Side-chain swaps in a minibinder against a phage gp6-like head-tail connector protein

The target was a phage gp6-like head-tail connector protein, or possibly one domain of it: MTLEELKLAMRIDHNFDDGFIQRLKDTAEDYIKDAVTLSPNRDAFFQNNPKFDTAVMFLVGAWYEQRVSSMDKALQEIPFGVTNFIQQFRGAYTDGI

The starting design was a 73-residue minibinder: SLKRLRRAIKRDIAQFKFFIDGLENANPGKPKPEKILQIIATLKEQKAIAQGNLAEAEAAIVAAGGDPDDDDN

Predicted starting complex, target first:
């Protein structure tokens, strides 16, 4: 998922928060991946994965709505729906090797 | 608590609706990219799952003698 796709979903039509949203996106991607597996081969499972893109979008949207000023606070604000995504990924995960 | 779980699920459903409506109404008059269509379909699937979970939580509150429309724990 690109930054522009994420902003479209969040209904953001300016660029003033682009750096912040990119950091939230990168943090959300790592958070979800780490919650599913620490395998060094994990990226293949999440590449071109619409469910993963949706989970990232859902988490970033929640963090941005709360105007989280630090990543420590962001990690305390995990929507229940993101937990459901993580459980689905854990059940489906393979190393793809 | 069940009532806290119910509120969390309702918040999730509202968030799914927000993204679905935003993406469906984006760039009016233009065909949607395939990736955006896949994301909308995923959001709708996950919203339906959340609605089922909401119904289960409300039924559990009623079974325990509570009122699901009462947000007080």
């Amino acid at each position: 998922m690109t930054l522009e796709e994420l902003k479209l979903a969040m209904r953001i039509d300016h660029n003033f928060d682009d750096g912040f949203i990119q950091r939230l996106k990168d943090t959300a991607e790592d958070y979800i991946k780490d919650a599913v597996t620490l395998s060094p081969n994990r990226d293949a499972f999440f590449q071109n994965n619409p469910k993963f893109d949706t989970a990232v979008m859902f988490l970033v949207g929640a963090w941005y709505e709360q105007r989280v000023s630090s990543m420590d606070k962001a990690l305390q604000e995990i929507p229940f729906g993101v937990t459901n995504f993580i459980q689905q990924f854990r059940g489906a995960y393979t190393d793809g090797i | 608590s069940l009532k806290r779980l119910r509120r969390a699920i309702k918040r999730d459903i509202a968030q799914f609706k927000f993204f679905i409506d935003g993406l469906e109404n984006a760039n009016p008059g233009k065909p949607k990219p395939e990736k955006i269509l896949q994301i909308i379909a995923t959001l709708k699937e996950q919203k339906a799952i959340a609605q089922g979970n909401l119904a289960e939580a409300e039924a559990a509150i009623v079974a325990a003698g509570g009122d699901p429309d009462d947000d007080d724990n």

Two binder helices formed the interface. The first ran from target F80, past F58 and F85, to the stretch from L8 to R11. The second reached target E5, P50, D53, T54, M57 and Q88. All structures and binding effects here were computed by evaluating modelled complexes, and none was measured. Each design was built from and compared with the best so far, called the template.

1. Swapping F to E at position 18 was predicted to bind worse. The glutamate kept the backbone hydrogen bond to target R11 and added a salt bridge, but the ring's contact with target M10 and R11 was gone. An exposed ion pair probably could not make up for that packing.

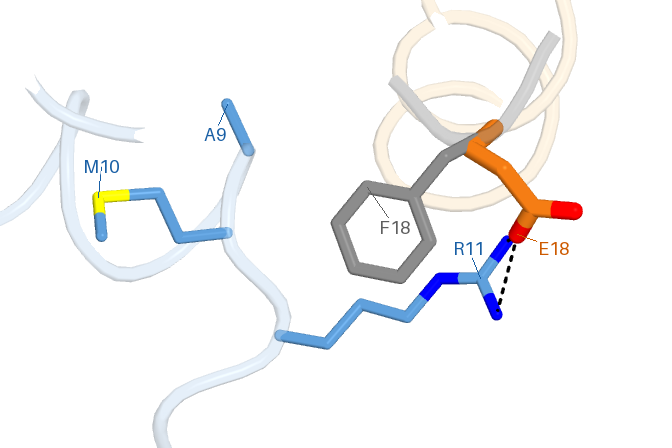
F to E at position 18 beside target A9, M10 and R11, with the old side chain gray, the new one orange and target residues blue. Each close-up shows one of several predicted models, with close polar atoms joined by dashes; some don't hold up in repeat predictions, and the text doesn't count them.

2. With I to M at position 9, the calculation showed little change, and the template stayed. Both side chains rested against target F80, suggesting that either greasy shape could serve.

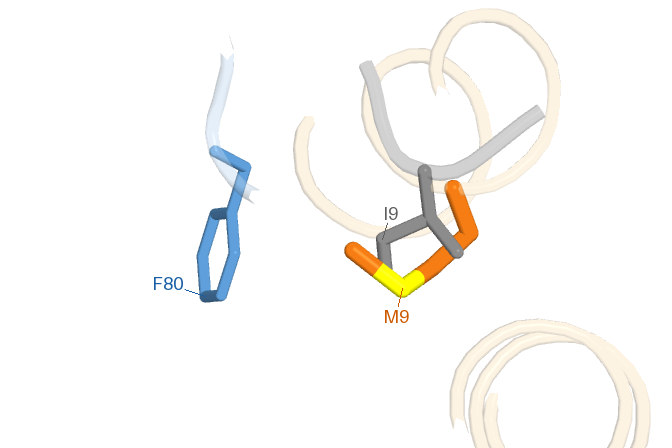
I to M at position 9, with target F80.

3. D to I at position 12, together with K to G at position 35, was strongly disfavored by the calculation. Binder D12 had touched target F58 and F80 and hydrogen-bonded to the G81 backbone, while binder K35 had formed salt bridges with target E5 and D53. Neither replacement could make those polar interactions. No reliable pose emerged, and the two effects could not be separated.

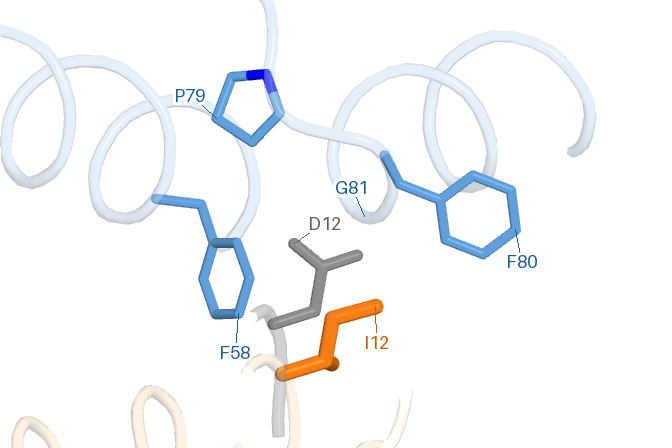
D to I at position 12, with target F58, P79, F80 and G81.

4. D to E at position 12 was predicted to bind far worse, again without a trustworthy pose. The charge was unchanged and the side chain only one carbon longer, so aspartate's short reach to the target G81 backbone probably mattered.

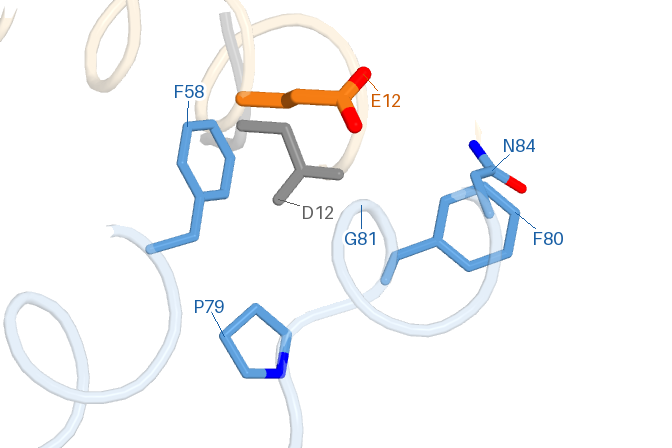
D to E at position 12, with target F58, P79, F80, G81 and N84.

5. A to R at position 8 and G to S at position 22 were together expected to enhance affinity. Alanine had only grazed target F80, whereas arginine lay against it, paired with target E77 and hydrogen-bonded to the I78 backbone. Serine turned glycine's faint contact into hydrogen bonds with target R11 and the A9 backbone. Binder R4 also gained a salt bridge to target E77. Either swap could have helped, and both entered the template.

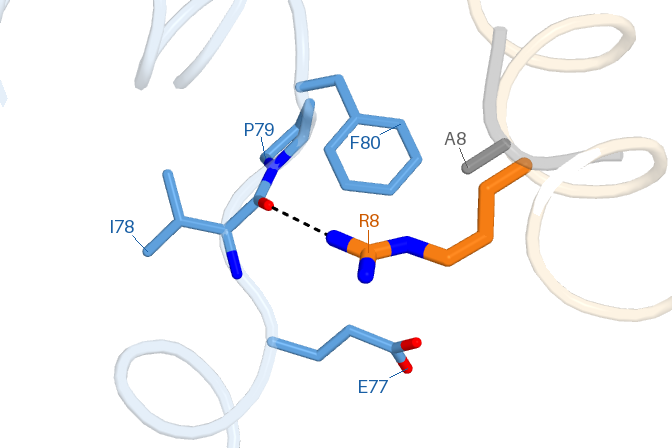
A to R at position 8, with target E77, I78, P79 and F80.

6. Combining R to M at position 8 with Q to E at position 38 gave a design inferior by the score. Methionine still met target F80 but lost the links to E77 and I78. Glutamate touched target P50 as glutamine had, so the contacts pointed toward position 8 without proving it responsible.

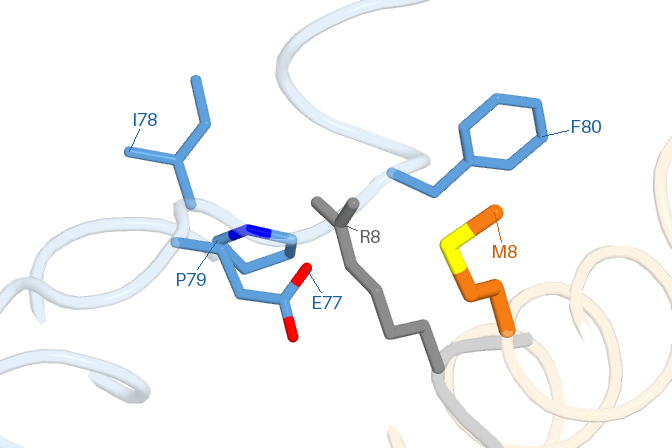
R to M at position 8, with target E77, I78, P79 and F80.

7. N to V at position 27 plus L to Y at position 43 was expected to reduce affinity greatly. Position 27 only brushed target L8 either way. Tyrosine kept leucine's contacts with target T54 and M57, reached F58, and hydrogen-bonded to the T54 and F58 backbones. These added contacts did not explain the result.

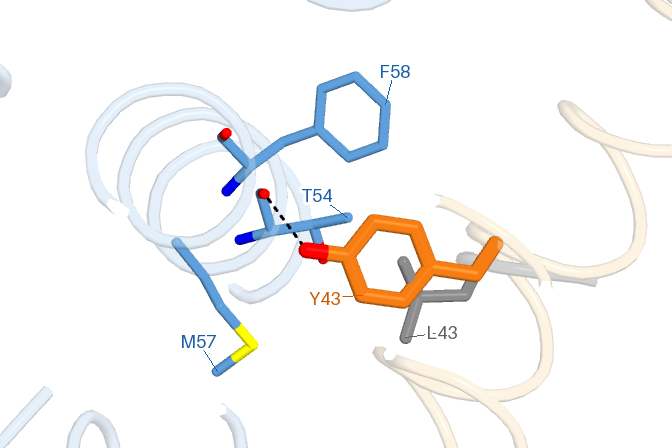
L to Y at position 43, with target T54, M57 and F58.

8. The calculation disfavored R to W at position 8. Tryptophan leaned on target F80 but made neither the E77 salt bridge nor the I78 hydrogen bond, and binder R4 also lost target E77. A large ring apparently could not stand in for arginine's charged tip.

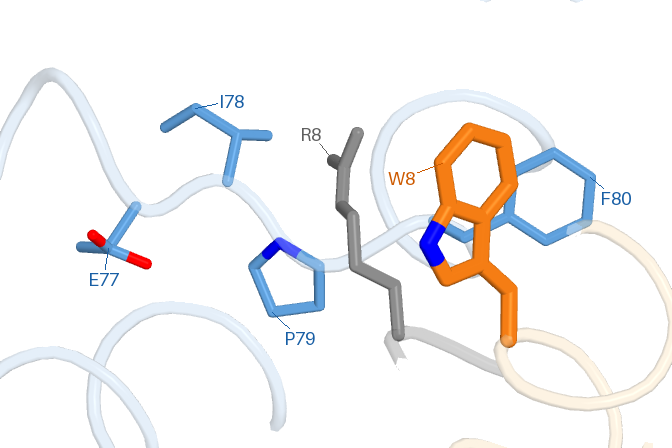
R to W at position 8, with target E77, I78, P79 and F80.

9. The design with L to R at position 23 and K to F at position 35 was far inferior by the score. Arginine traded leucine's nonpolar contact with target A9 for a hydrogen bond to its backbone. Phenylalanine stayed by target M1 and E5 but could not form lysine's salt bridges to E5 and D53. The binder shifted, and its R4 and R8 lost their pairing with target E77. Either swap could have caused this.

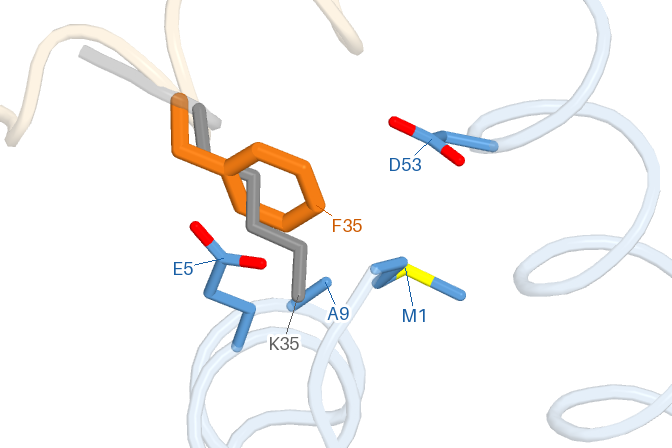
K to F at position 35, with target M1, E5, A9 and D53 and the old binder laid onto the new pose.

10. R to E at position 8 was predicted to weaken binding. Of arginine's partners, only target F80 remained, and the negative charge may have been repelled by target E77. Methionine, tryptophan and glutamate had all lost the same polar links, consistent with a preference for a positive side chain.

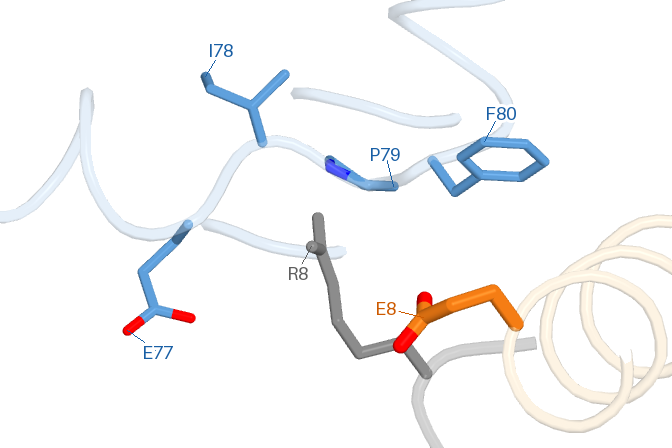
R to E at position 8, with target E77, I78, P79 and F80.

11. F to L at position 19 was favored by the calculation and entered the template. Leucine kept target A9, M57 and F58 but let go of M10. Binder L23 now also reached target L8 and M57, and binder F16 regained target F85. The smaller side chain may have let its neighbors settle in, enough to offset the loss of both salt bridges to target E77.

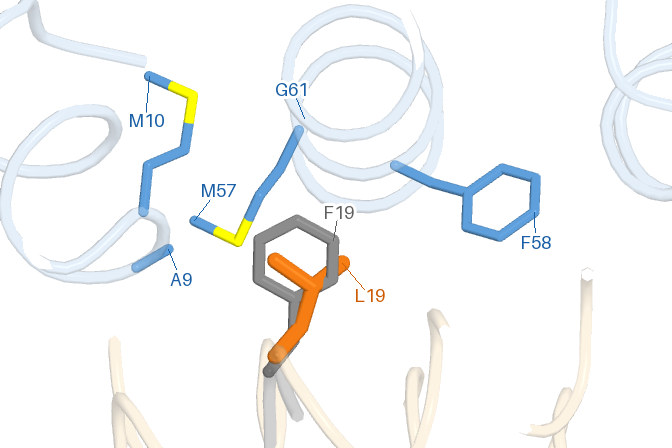
F to L at position 19, with target A9, M10, M57, F58 and G61.

12. Paired swaps of R to V at position 8 and L to W at position 23 were predicted to bind much worse. Valine lost the hydrogen bond to target I78 and scarcely reached F80. Tryptophan added target E5 to leucine's L8, A9 and M57 contacts, while binder K35 lost its salt bridge to target D53. Crowding was plausible, but neither swap was tested alone.

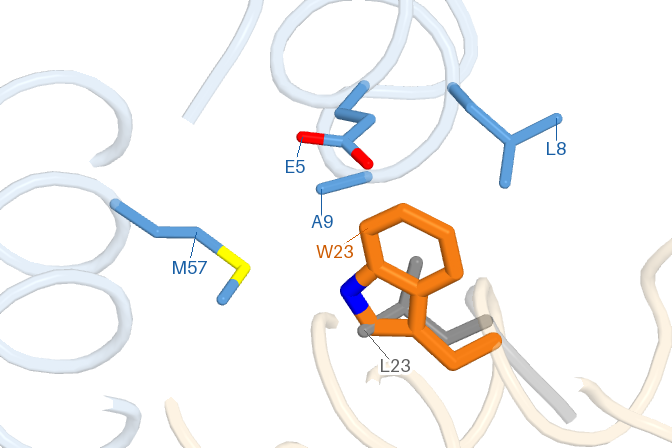
L to W at position 23, with target E5, L8, A9 and M57.

13. L back to F at position 19, along with Q to F at position 38, was inferior by the score. The ring at 19 added target M10 and G61, the ring at 38 added target K51 to P50, and binder R8 paired with target E77 again. However, binder F16 lost target F85 and binder L23 lost target L8. This fitted the idea that bulk at 19 hindered its neighbors, though position 38 may have contributed.

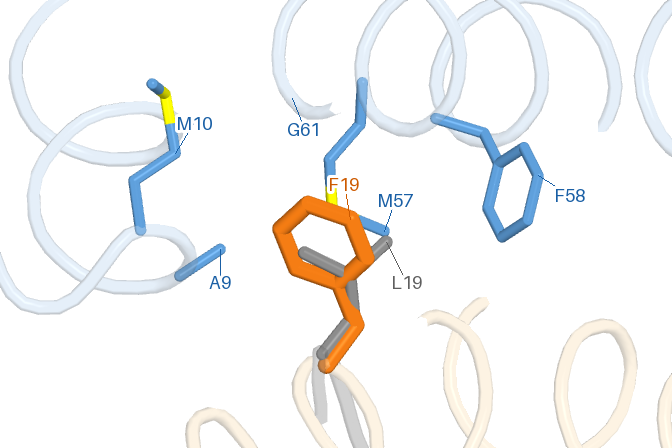
L to F at position 19, with target A9, M10, M57, F58 and G61.

14. R to K at position 8 with Q to L at position 15 was predicted to bind better, and both were carried forward. Lysine kept the positive charge but lost the hydrogen bond to target I78 and only skimmed F80. Leucine extended glutamine's contact with target F58 to G61 and A62. Covering that nonpolar patch was the likelier benefit, although no design isolated it.

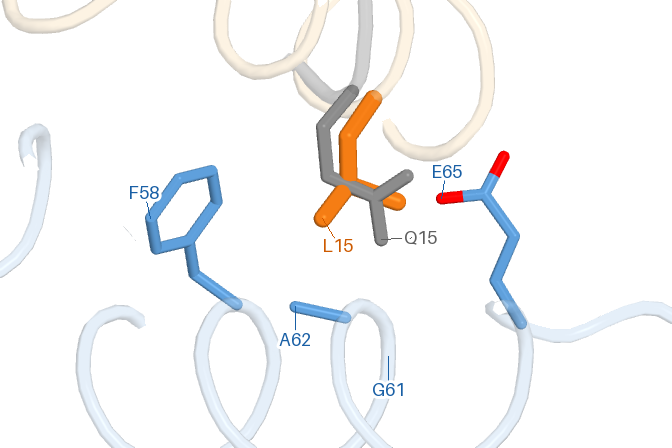
Q to L at position 15, with target F58, G61, A62 and E65.

15. A large drop in affinity was expected for L to Q at position 19 with Q to G at position 38. Glutamine hydrogen-bonded to the target M57 backbone but gave up A9 and F58, and binder L23 lost target M57. Glycine no longer touched target P50. A polar group in a greasy site and a glycine loosening the second helix could each have been costly.

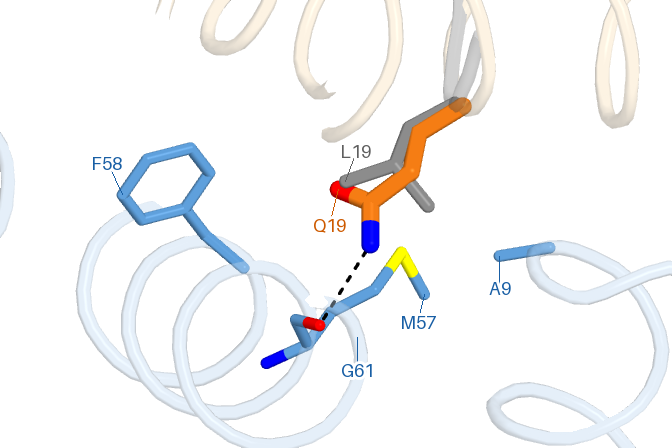
L to Q at position 19, with target A9, M57, F58 and G61.

16. The calculation disfavored D to T at position 21 combined with Q to L at position 46. Position 21 stayed at the fringe of target R11. Leucine kept glutamine's contact with target F85 but lost its hydrogen bond to Q88, a plausible cause. Binder F16 also slipped off target F85.

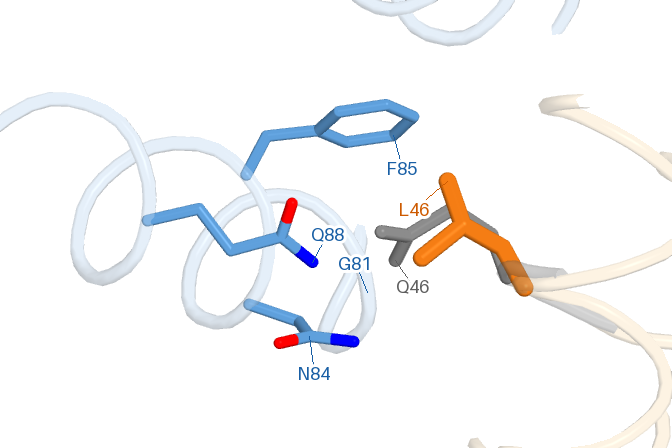
Q to L at position 46, with target G81, N84, F85 and Q88.

Design 14 was the best overall, predicted to bind far better than the start and with a confidently modelled interface. It carried K8, L15, L19 and S22: SLKRLRRKIKRDIALFKFLIDSLENANPGKPKPEKILQIIATLKEQKAIAQGNLAEAEAAIVAAGGDPDDDDN

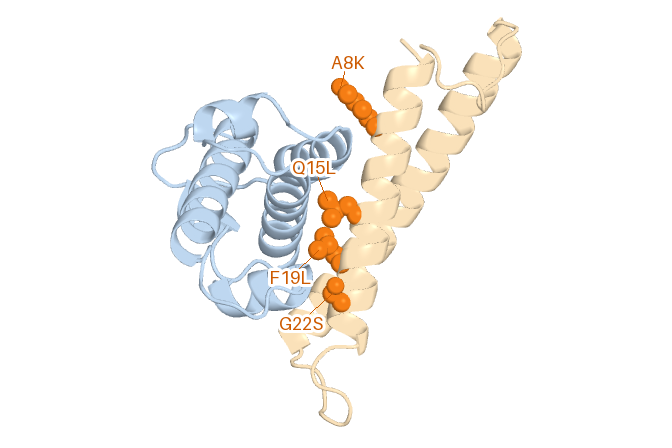
The whole final complex, with the target pale blue, the binder pale orange and side chains that differ from the start as orange spheres.

The predictions favored a nonpolar core, with binder L15, F16, L19 and L23 covering the surface around target A9, M57 and F58. Leucine suited position 19 better than phenylalanine, and phenylalanine suited position 18, against target M10 and R11, better than glutamate. Position 9 accepted isoleucine or methionine against target F80.

Around that core, they favored a short aspartate at binder position 12 for the target G81 backbone. With evidence only from paired swaps, they also favored serine at 22 for target A9 and R11, lysine at 35 for target E5 and D53, and glutamine at 46 for target Q88. Position 8 did best with a positive side chain, though the final design made no salt bridge there.

The clearest things to avoid were lengthening binder D12 and putting an acid at 8 or 18. Designs with bulky residues at 23 or 43, or glutamine at 19, also fared poorly, always alongside another swap. Extra contacts alone did not reliably improve predicted binding.